Antibody Fv variants against a Micromonospora flavin reductase

The target is flavin reductase from Micromonospora: MPATRWRTRGGPPVAHTATGPSWRCDACGQDWPCPALRAIPTDAARRATLIPEFSRITRRAIRDLRGRPGGPDPVAVVRRFLWFLPLTDEEARAIALRLR

The starting Fv, with heavy (HC) and light (LC) chains each numbered sequentially: VH: EVQLVQSGAEVKKPGASVKVSCKASGYTFTGYYTHWVRQAPGQGLEWIGGISLLIGFTKYRRKFQGRVTMTADTSTSTVYMELSSLRSEDTAVYYCTRVMLTDITRAIDYWGQGTLVTVSS VL: DVQVTQSPSSLSASVGDRVTITCRSSQSLINSNGNNVLSWYLHKPGKAPQLLIYGASTRASGVPDRFSGSGSGTDFTLTISSLQPEDFATYYCLQQRSYPGTFGQGTKVEIK

Structure prediction before any mutation:
């Protein structure tokens, strides 16, 4: 389930959203969260408000992506879907274990 | 207004335990780690450990592993640090601090007032 | 553990002097996002420490512009361009690139 809406200026909204199981961006076709979504300017305090929703998304993404042949390990999924957290390797591993 | 208000000074004997509380207000408690730092008399600052319930992470400095426990209560926005098997070298001022989870530089941006723990026989 | 060494351990200076404190890390403090995870604190007796500089070079809110930070990787410098009487304090750098966080041993600045 997409967590953040993004709009282009002056036209109909173009949402960079995605849903499982592929987690590809509905607007640009890249792996979601896509570069356009990640580039939206936000300050650190606003980013912190995303943690509960993106943690729920990350849990689903670990389930959706891990169960496929050649799928990424859960730590990589955590870093991808919680891109706005400057996690140490130790923290990313702990989150991955807790969210599976 | 951001505040980190710690419990009062403690005097303990060697072998005892101490539990220091740190009540947070004026900010979204779960958006931050709480870190504990101490300063023994005549010494520098020493990091003890940190906790974030939101990301489910707790870490202690190795020298305190097995003697320290950090817990948090989100309903009261309070963090506790318990240090057991106290020794005279544990005499120090103990600070609770915060670090924003999304701060890419991981700076301590606010410090509690400090709690003096004195361990003497 | 990452070792962090400050120099000097103490110094005496006059009001108006330029003061330079260095912090050297045993490992690079640049994280996977390209940021230096190094901060500087001021600590006066009887008060809690307070943040001066974060990300090696960014002043915290309310910090006078006479304080500046520079450096990257393993070598960092805190500079006070014109020392004021209220700058008497002990200064610490802190690395949080990796656990456990480690402070430098401190630099005591005494005003003559």
């Amino acid at each position: 389930m997409p967590a953040t809406r993004w709009r282009t200026r002056g036209g109909p909204p173009v949402a960079h959203t995605a849903t499982g199981p592929s987690w590809r961006c509905d607007a640009c076709g890249q792996d979601w969260p896509c570069p356009a979504l990640r580039a939206i300017p936000t300050d650190a305090a606003r980013r912190a408000t995303l943690i509960p929703e993106f943690s729920r998304i990350t849990r689903r993404a670990i389930r959706d992506l891990r169960g496929r042949p050649g799928g990424p390990d859960p730590v990589a999924v955590v870093r991808r879907f919680l891109w706005f957290l400057p996690l140490t390797d130790e923290e990313a591993r702990a989150i991955a274990l807790r969210l599976r | 207004e951001v505040q980190l208000v710690q419990s009062g000074a403690e005097v303990k004997k060697p072998g005892a335990s101490v539990k220091v509380s740190c009540k947070a207000s004026g900010y979204t408690f779960t958006g931050y780690y709480t870190h504990w730092v101490r300063q023994a008399p005549g010494q520098g600052l020493e990091w003890i450990g940190g906790i974030s319930l939101l990301i489910g992470f707790t870490k202690y400095r190795r020298k305190f592993q097995g003697r320290v426990t950090m817990t948090a209560d989100t309903s009261t926005s309070t963090v506790y640090m318990e240090l057991s098997s106290l020794r005279s070298e544990d005499t120090a001022v103990y600070y609770c601090t915060r670090v924003m989870l999304t701060d890419i530089t991981r700076a301590i941006d606010y410090w509690g007032q400090g709690t003096l723990v004195t361990v003497s026989s | 553990d990452v070792q962090v060494t400050q120099s000097p351990s103490s110094l005496s200076a006059s009001v108006g002097d330029r003061v330079t404190i260095t912090c050297r890390s045993s490992q690079s403090l640049i994280n996977s996002n390209g940021n230096n995870v190094l901060s500087w604190y001021l600590h006066k007796p009887g008060k809690a420490p307070q943040l001066l500089i974060y990300g090696a070079s960014t002043r915290a809110s309310g910090v006078p512009d006479r304080f500046s930070g520079s450096g990257s990787g393993t070598d960092f410098t805190l500079t006070i361009s014109s020392l004021q009487p209220e700058d008497f304090a002990t200064y610490y750098c802190l690395q949080q690139r990796s656990y456990p966080g480690t402070f430098g041993q401190g630099t005591k600045v005494e005003i003559k």

All structures and outcomes here are computed predictions, and none is a measurement.

Step 1 is HC G56Y, in CDR-H2. One would expect this variant to bind about as tightly as the starting design, which remains the baseline. Gly56 only grazes target Arg98, while the tyrosine packs against it, but the added contact brings no evident benefit.

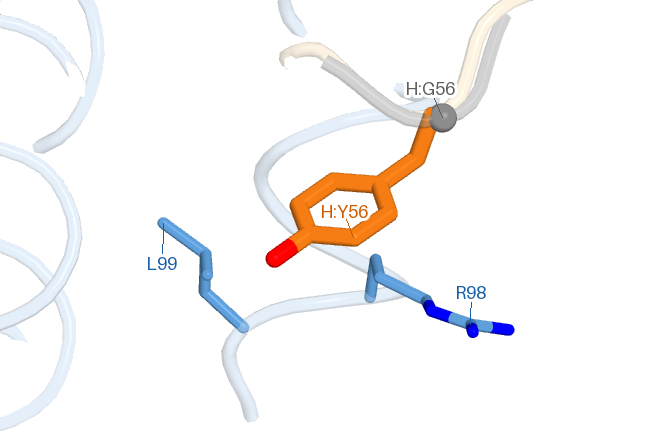
HC G56Y near target Arg98 and Leu99, with the old residue gray, the new one orange and the target blue. Throughout, dashed lines are the polar contacts of just the one model drawn; the text follows the consensus of the predictions, so the two can differ.

Step 2 is HC D103Y + LC Y99H. Computationally, the pair binds less well than the baseline and is dropped. LC His99 keeps the tyrosine's packing on target Thr88 and Glu91 and its hydrogen bond to Glu91. HC Asp103 brushes target Pro86, and Tyr103 adds only faint contact with Thr42 and Phe84. Nearby, HC Tyr32 gains packing on target Ala44 and the HC Leu101 backbone bonds to target Arg47, while HC Met100, Thr102 and Ile104 lose packing contacts. Neither mutation can be blamed alone.

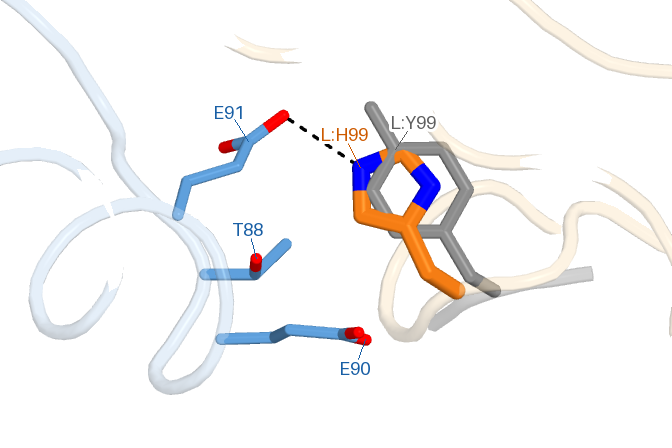
LC Y99H with target Thr88, Glu90 and Glu91.

Step 3 is HC K59Y + LC Y99K. Predicted affinity sinks far below the baseline, which stands. The pair removes the salt bridge from HC Lys59 to target Glu90, along with the LC ring that lies against target Thr88 and Glu91. The variant cannot be placed reliably, so a lost grip on this acidic patch is an inference from the old contacts.

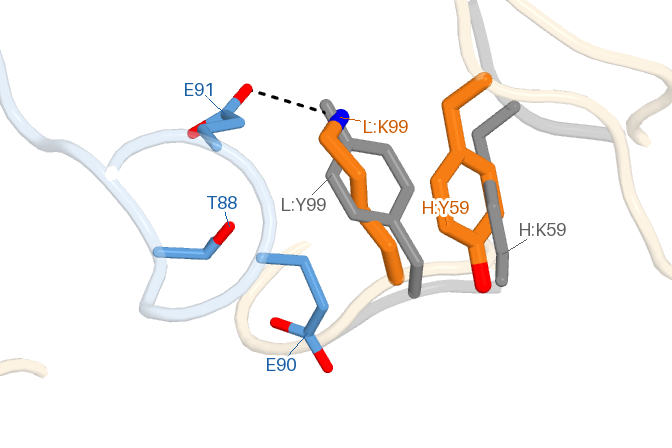
HC K59Y + LC Y99K with target Thr88, Glu90 and Glu91.

Step 4 is HC L101I, in CDR-H3. The modelled complex appears about as stable as the baseline, so leucine stays. Leu101 packs against target Ile51, whereas isoleucine, which branches closer to the backbone, only skims Ile51, Leu85 and Pro86. New packing between HC Leu54 and target Pro52 may offset the looser fit.

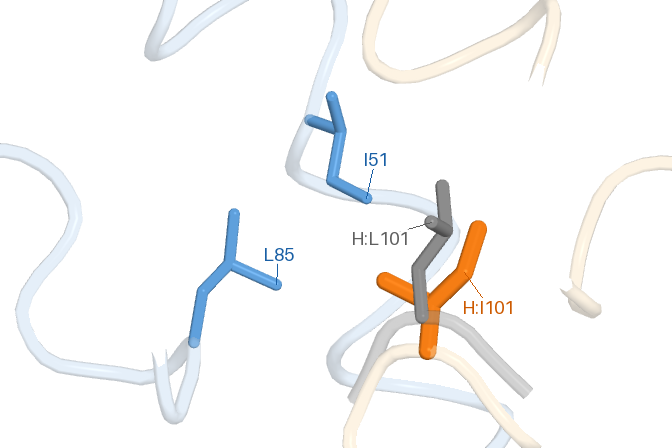
HC L101I with target Ile51 and Leu85.

Step 5 is HC I55W + HC T102Y. Predicted binding is weaker, and neither mutation is kept. In the baseline, Ile55 rests on target Ile95, and Thr102 fits against target Ala44, Arg47 and Ala48 while hydrogen bonding to the Ala44 backbone. Large rings may crowd these helical surfaces, but there is no dependable pose to show a problem at either site.

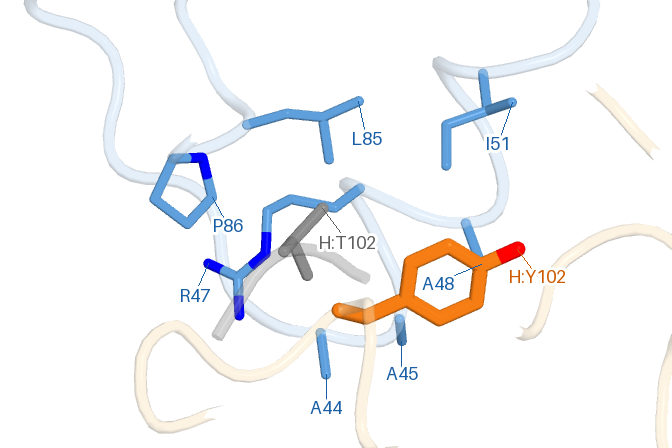
HC T102Y with target Ala44, Ala45, Arg47, Ala48, Ile51, Leu85 and Pro86.

Step 6 is HC K59R + LC N33V. By prediction, the variant should bind about as well as the baseline, which is retained. HC Arg59 preserves the salt bridge to target Glu90, though not the lysine's packing, suggesting that charge matters more than shape here. LC Val33 gives up only the asparagine's glancing contact with target Pro86.

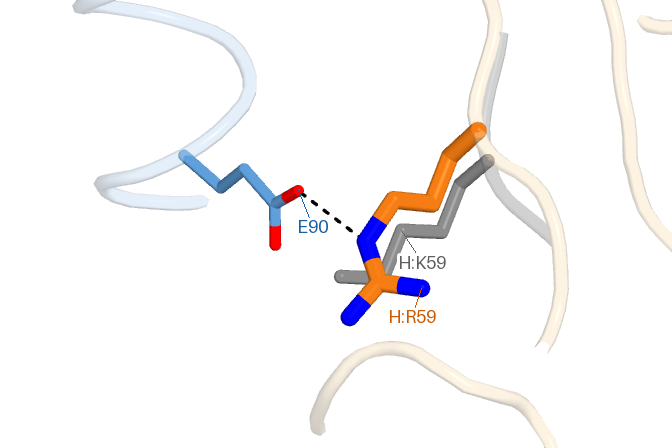
HC K59R with target Glu90.

Step 7 is HC R106N, in CDR-H3. One would expect far weaker binding than the baseline, so arginine stays. Arg106 both hydrogen bonds to the backbone of target Pro86 and forms a salt bridge with Glu91, linking a target loop and the adjoining helix. The variant has no trustworthy pose, but a short, neutral asparagine probably cannot fill that role.

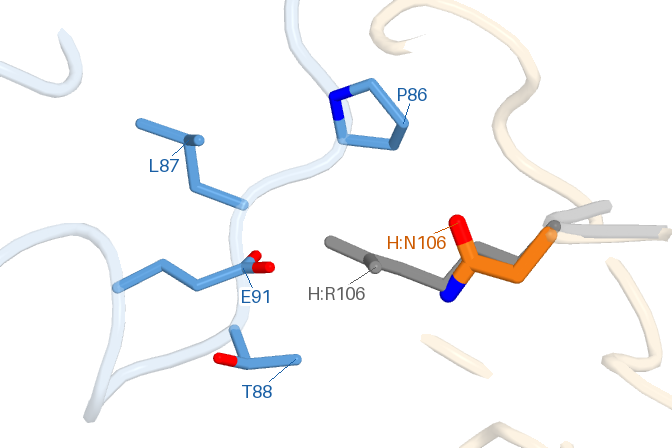
HC R106N, laid onto the earlier design's pose, with target Pro86, Leu87, Thr88 and Glu91.

Step 8 is HC Y33W, in CDR-H1. Computationally, it binds comparably to the baseline and is not adopted. Tryptophan still packs against target Glu91 but lacks the tyrosine's hydrogen bond, and LC Tyr99 loses its packing on target Thr88. That hydrogen bond seems dispensable when an aromatic ring remains.

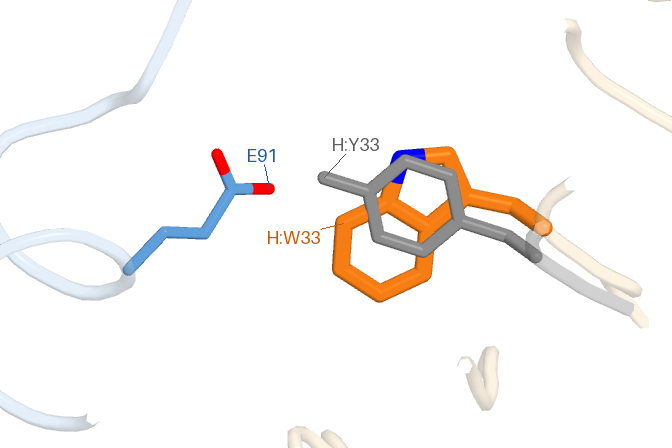
HC Y33W with target Glu91.

Step 9 is LC S32Y, in CDR-L1. Predicted affinity rises, and this variant becomes the baseline. Serine hardly reaches target Arg79. Tyrosine hydrogen bonds to it, packs against both Arg79 and Pro86, and also bonds to the backbone of target Leu85. The gain plausibly comes from a ring long enough to span the gap, tipped with a hydroxyl that finds polar partners.

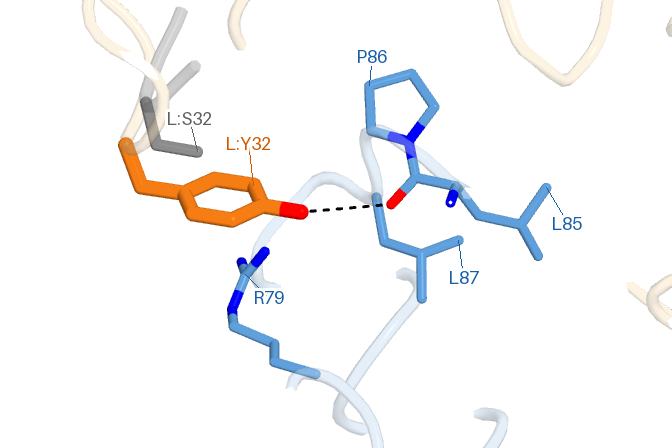
LC S32Y with target Arg79, Leu85, Pro86 and Leu87.

Step 10 is HC G56D + HC D103V. The modelled complex appears more stable than the baseline, and both mutations are carried forward. Where Gly56 grazes target Arg98, Asp56 hydrogen bonds to it through its own backbone, and its negative charge may suit that neighbor. Val103 touches target Pro86 lightly, as the aspartate does, and also brushes Thr42. HC Ile55 gains packing on target Glu91 and Ile95 relative to the step 9 design.

In CDR-H3, the Leu101 backbone bonds to target Arg47 while Met100, Thr102 and Ile104 lose packing contacts. The same shifts accompany the opposite outcome in step 2, so they do not explain the gain, and neither mutation is tested alone.

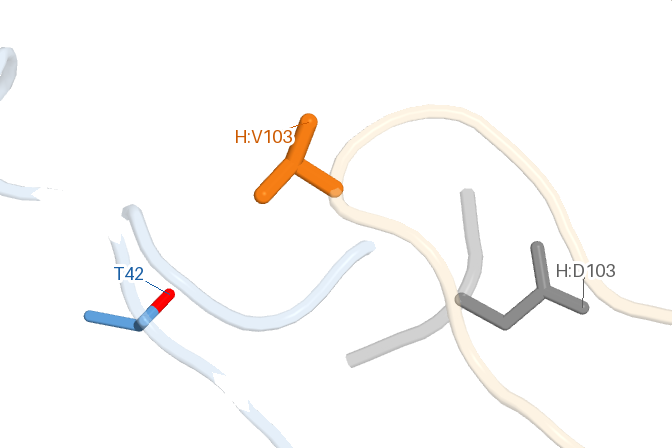
HC D103V with target Thr42, the old binder laid onto the new pose.

Step 11 is HC I55F. Predicted binding is much weaker than the baseline, so isoleucine stays. Ile55 packs against target Glu91 and Ile95. Phenylalanine keeps Ile95 and the bond from its own backbone to target Arg98, but trades Glu91 for Ile51 and Leu85, while HC Phe57 loses its packing on target Glu90. Although the ring finds hydrophobic partners, its bulk may unsettle CDR-H2 on the acidic helix.

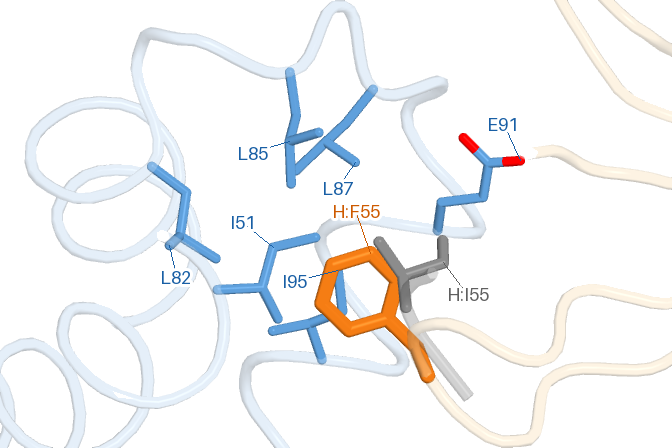
HC I55F with target Ile51, Leu82, Leu85, Leu87, Glu91 and Ile95.

Step 12 is HC Y33E + HC I55A. By prediction, the variant should bind far less tightly than the baseline, and it is dropped. No reliable pose emerges. Glu33 would put a negative charge where tyrosine bonds to target Glu91, and Ala55 would lose most of the side chain that covers target Glu91 and Ile95. Repulsion, lost packing or both could be responsible.

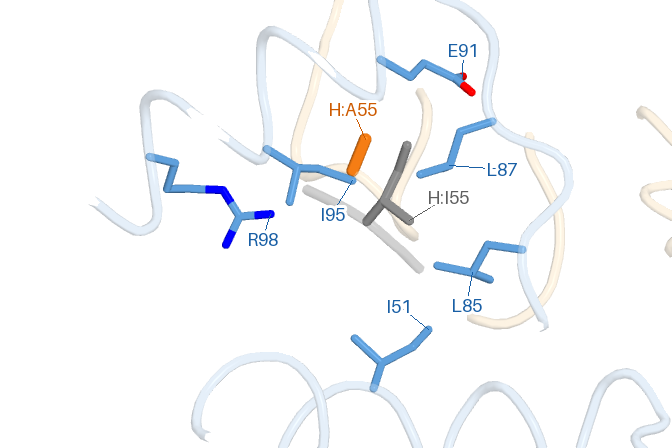
HC I55A with target Ile51, Leu85, Leu87, Glu91, Ile95 and Arg98.

Step 13 is HC Y32D, in CDR-H1. Predicted affinity stays roughly level, and the baseline is unchanged. Tyrosine leans on target Ala44, whereas aspartate makes no lasting contact, so this packing appears to contribute little.

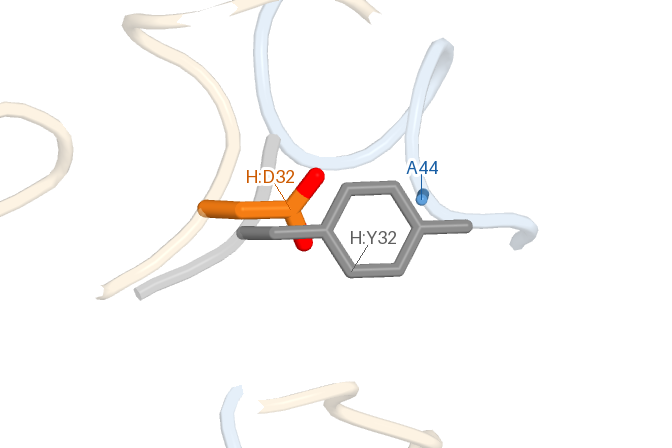
HC Y32D with target Ala44.

Step 14 is LC N33K, in CDR-L1. The modelled complex appears more stable than the baseline and replaces it. Asn33 has no consistent target contact at this point, but lysine hydrogen bonds to the backbone of target Trp83 and Leu85. Its neighbor LC Tyr32 also gains packing on target Leu87 and a bond to that residue's backbone. A long side chain ending in an amine probably suits the loop's carbonyls, to which the valine side chain of step 6 cannot bond.

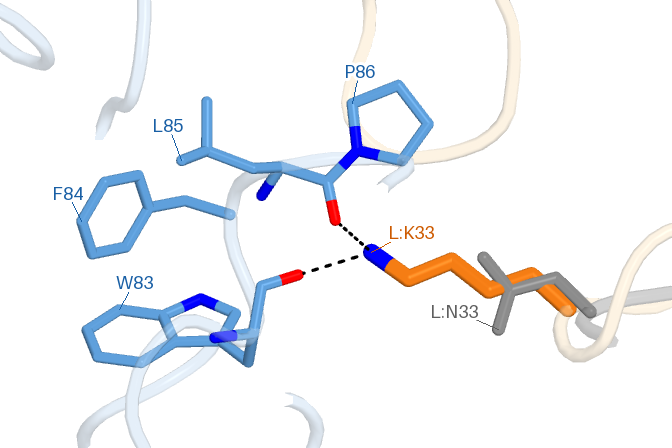
LC N33K with target Trp83, Phe84, Leu85 and Pro86.

Step 15 is HC I104T, in CDR-H3. Predicted binding is about the same, so the baseline holds. Both side chains merely skim target Pro86, which may be why a smaller, more polar residue makes little difference.

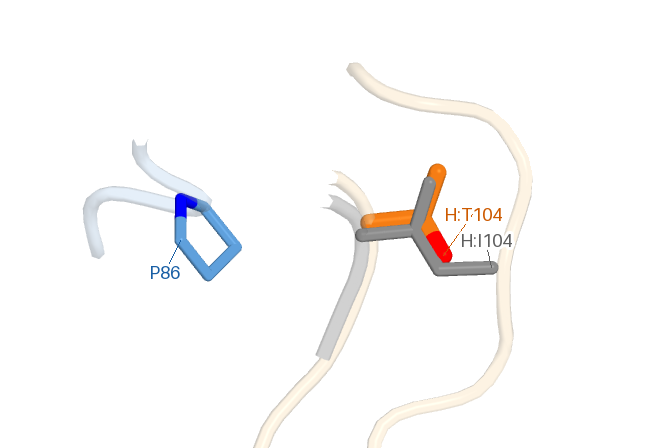
HC I104T with target Pro86.

Step 16 is HC T58I + HC I104V. The variant is expected to bind about as well as the baseline and is not kept. Neither threonine nor isoleucine at HC 58 holds a contact with the target, and Val104 meets target Pro86 as lightly as isoleucine does.

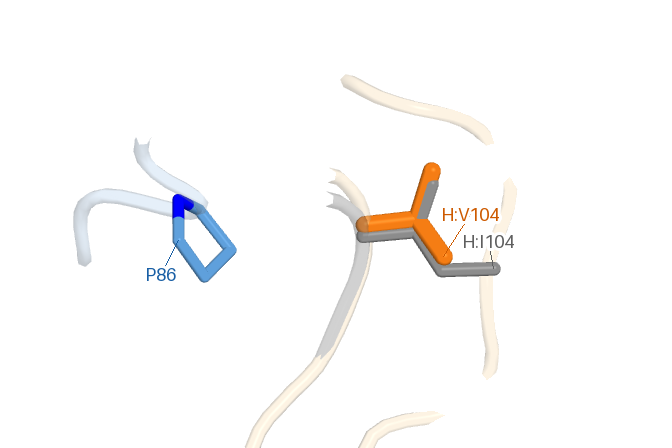
HC I104V with target Pro86.

The best design is the step 14 variant, carrying HC G56D + HC D103V + LC S32Y + LC N33K. Its interface is modelled with confidence, and it is predicted to bind far better than the start: VH: EVQLVQSGAEVKKPGASVKVSCKASGYTFTGYYTHWVRQAPGQGLEWIGGISLLIDFTKYRRKFQGRVTMTADTSTSTVYMELSSLRSEDTAVYYCTRVMLTVITRAIDYWGQGTLVTVSS VL: DVQVTQSPSSLSASVGDRVTITCRSSQSLINYKGNNVLSWYLHKPGKAPQLLIYGASTRASGVPDRFSGSGSGTDFTLTISSLQPEDFATYYCLQQRSYPGTFGQGTKVEIK

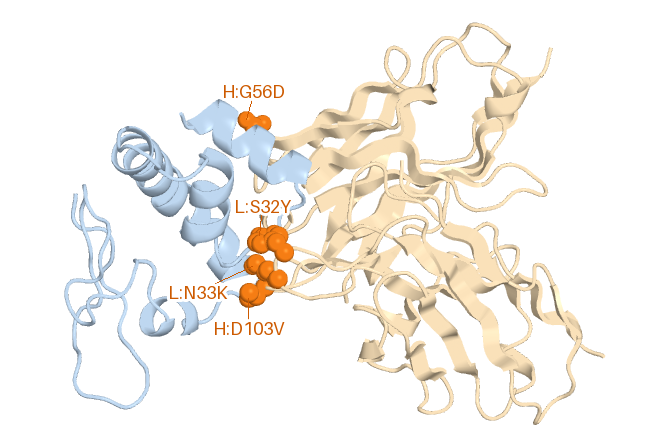
The whole final complex, with the target pale blue, the binder pale orange and side chains that differ from the start as orange spheres.

The predictions favor a binder that meets target Glu90 and Glu91 with positive charges and aromatic rings. That means arginine at HC 106, lysine or arginine at HC 59, and tyrosine or tryptophan at HC 33, with HC Phe57 and LC Tyr99 packed alongside. LC Arg97 adds a salt bridge to target Asp89 in the final model, though no step tests it.

Along target Arg79 and the loop from Trp83 to Leu87, they favor long side chains that can hydrogen bond to the target backbone: tyrosine at LC 32 and lysine at LC 33. Isoleucine is preferred at HC 55, against target Glu91 and Ile95. HC Asp56 and Val103 are favored as a pair, contacting target Arg98 and Phe84 respectively in the final model. HC 32, 58, 101 and 104 tolerate the mutations tried without benefit.

The changes to avoid are a short, neutral residue at HC 106 and a bulky ring at HC 55. Evidence from paired mutations also argues, less firmly, against an acid at HC 33, alanine at HC 55, tyrosine at HC 59, 102 or 103, and histidine or lysine at LC 99.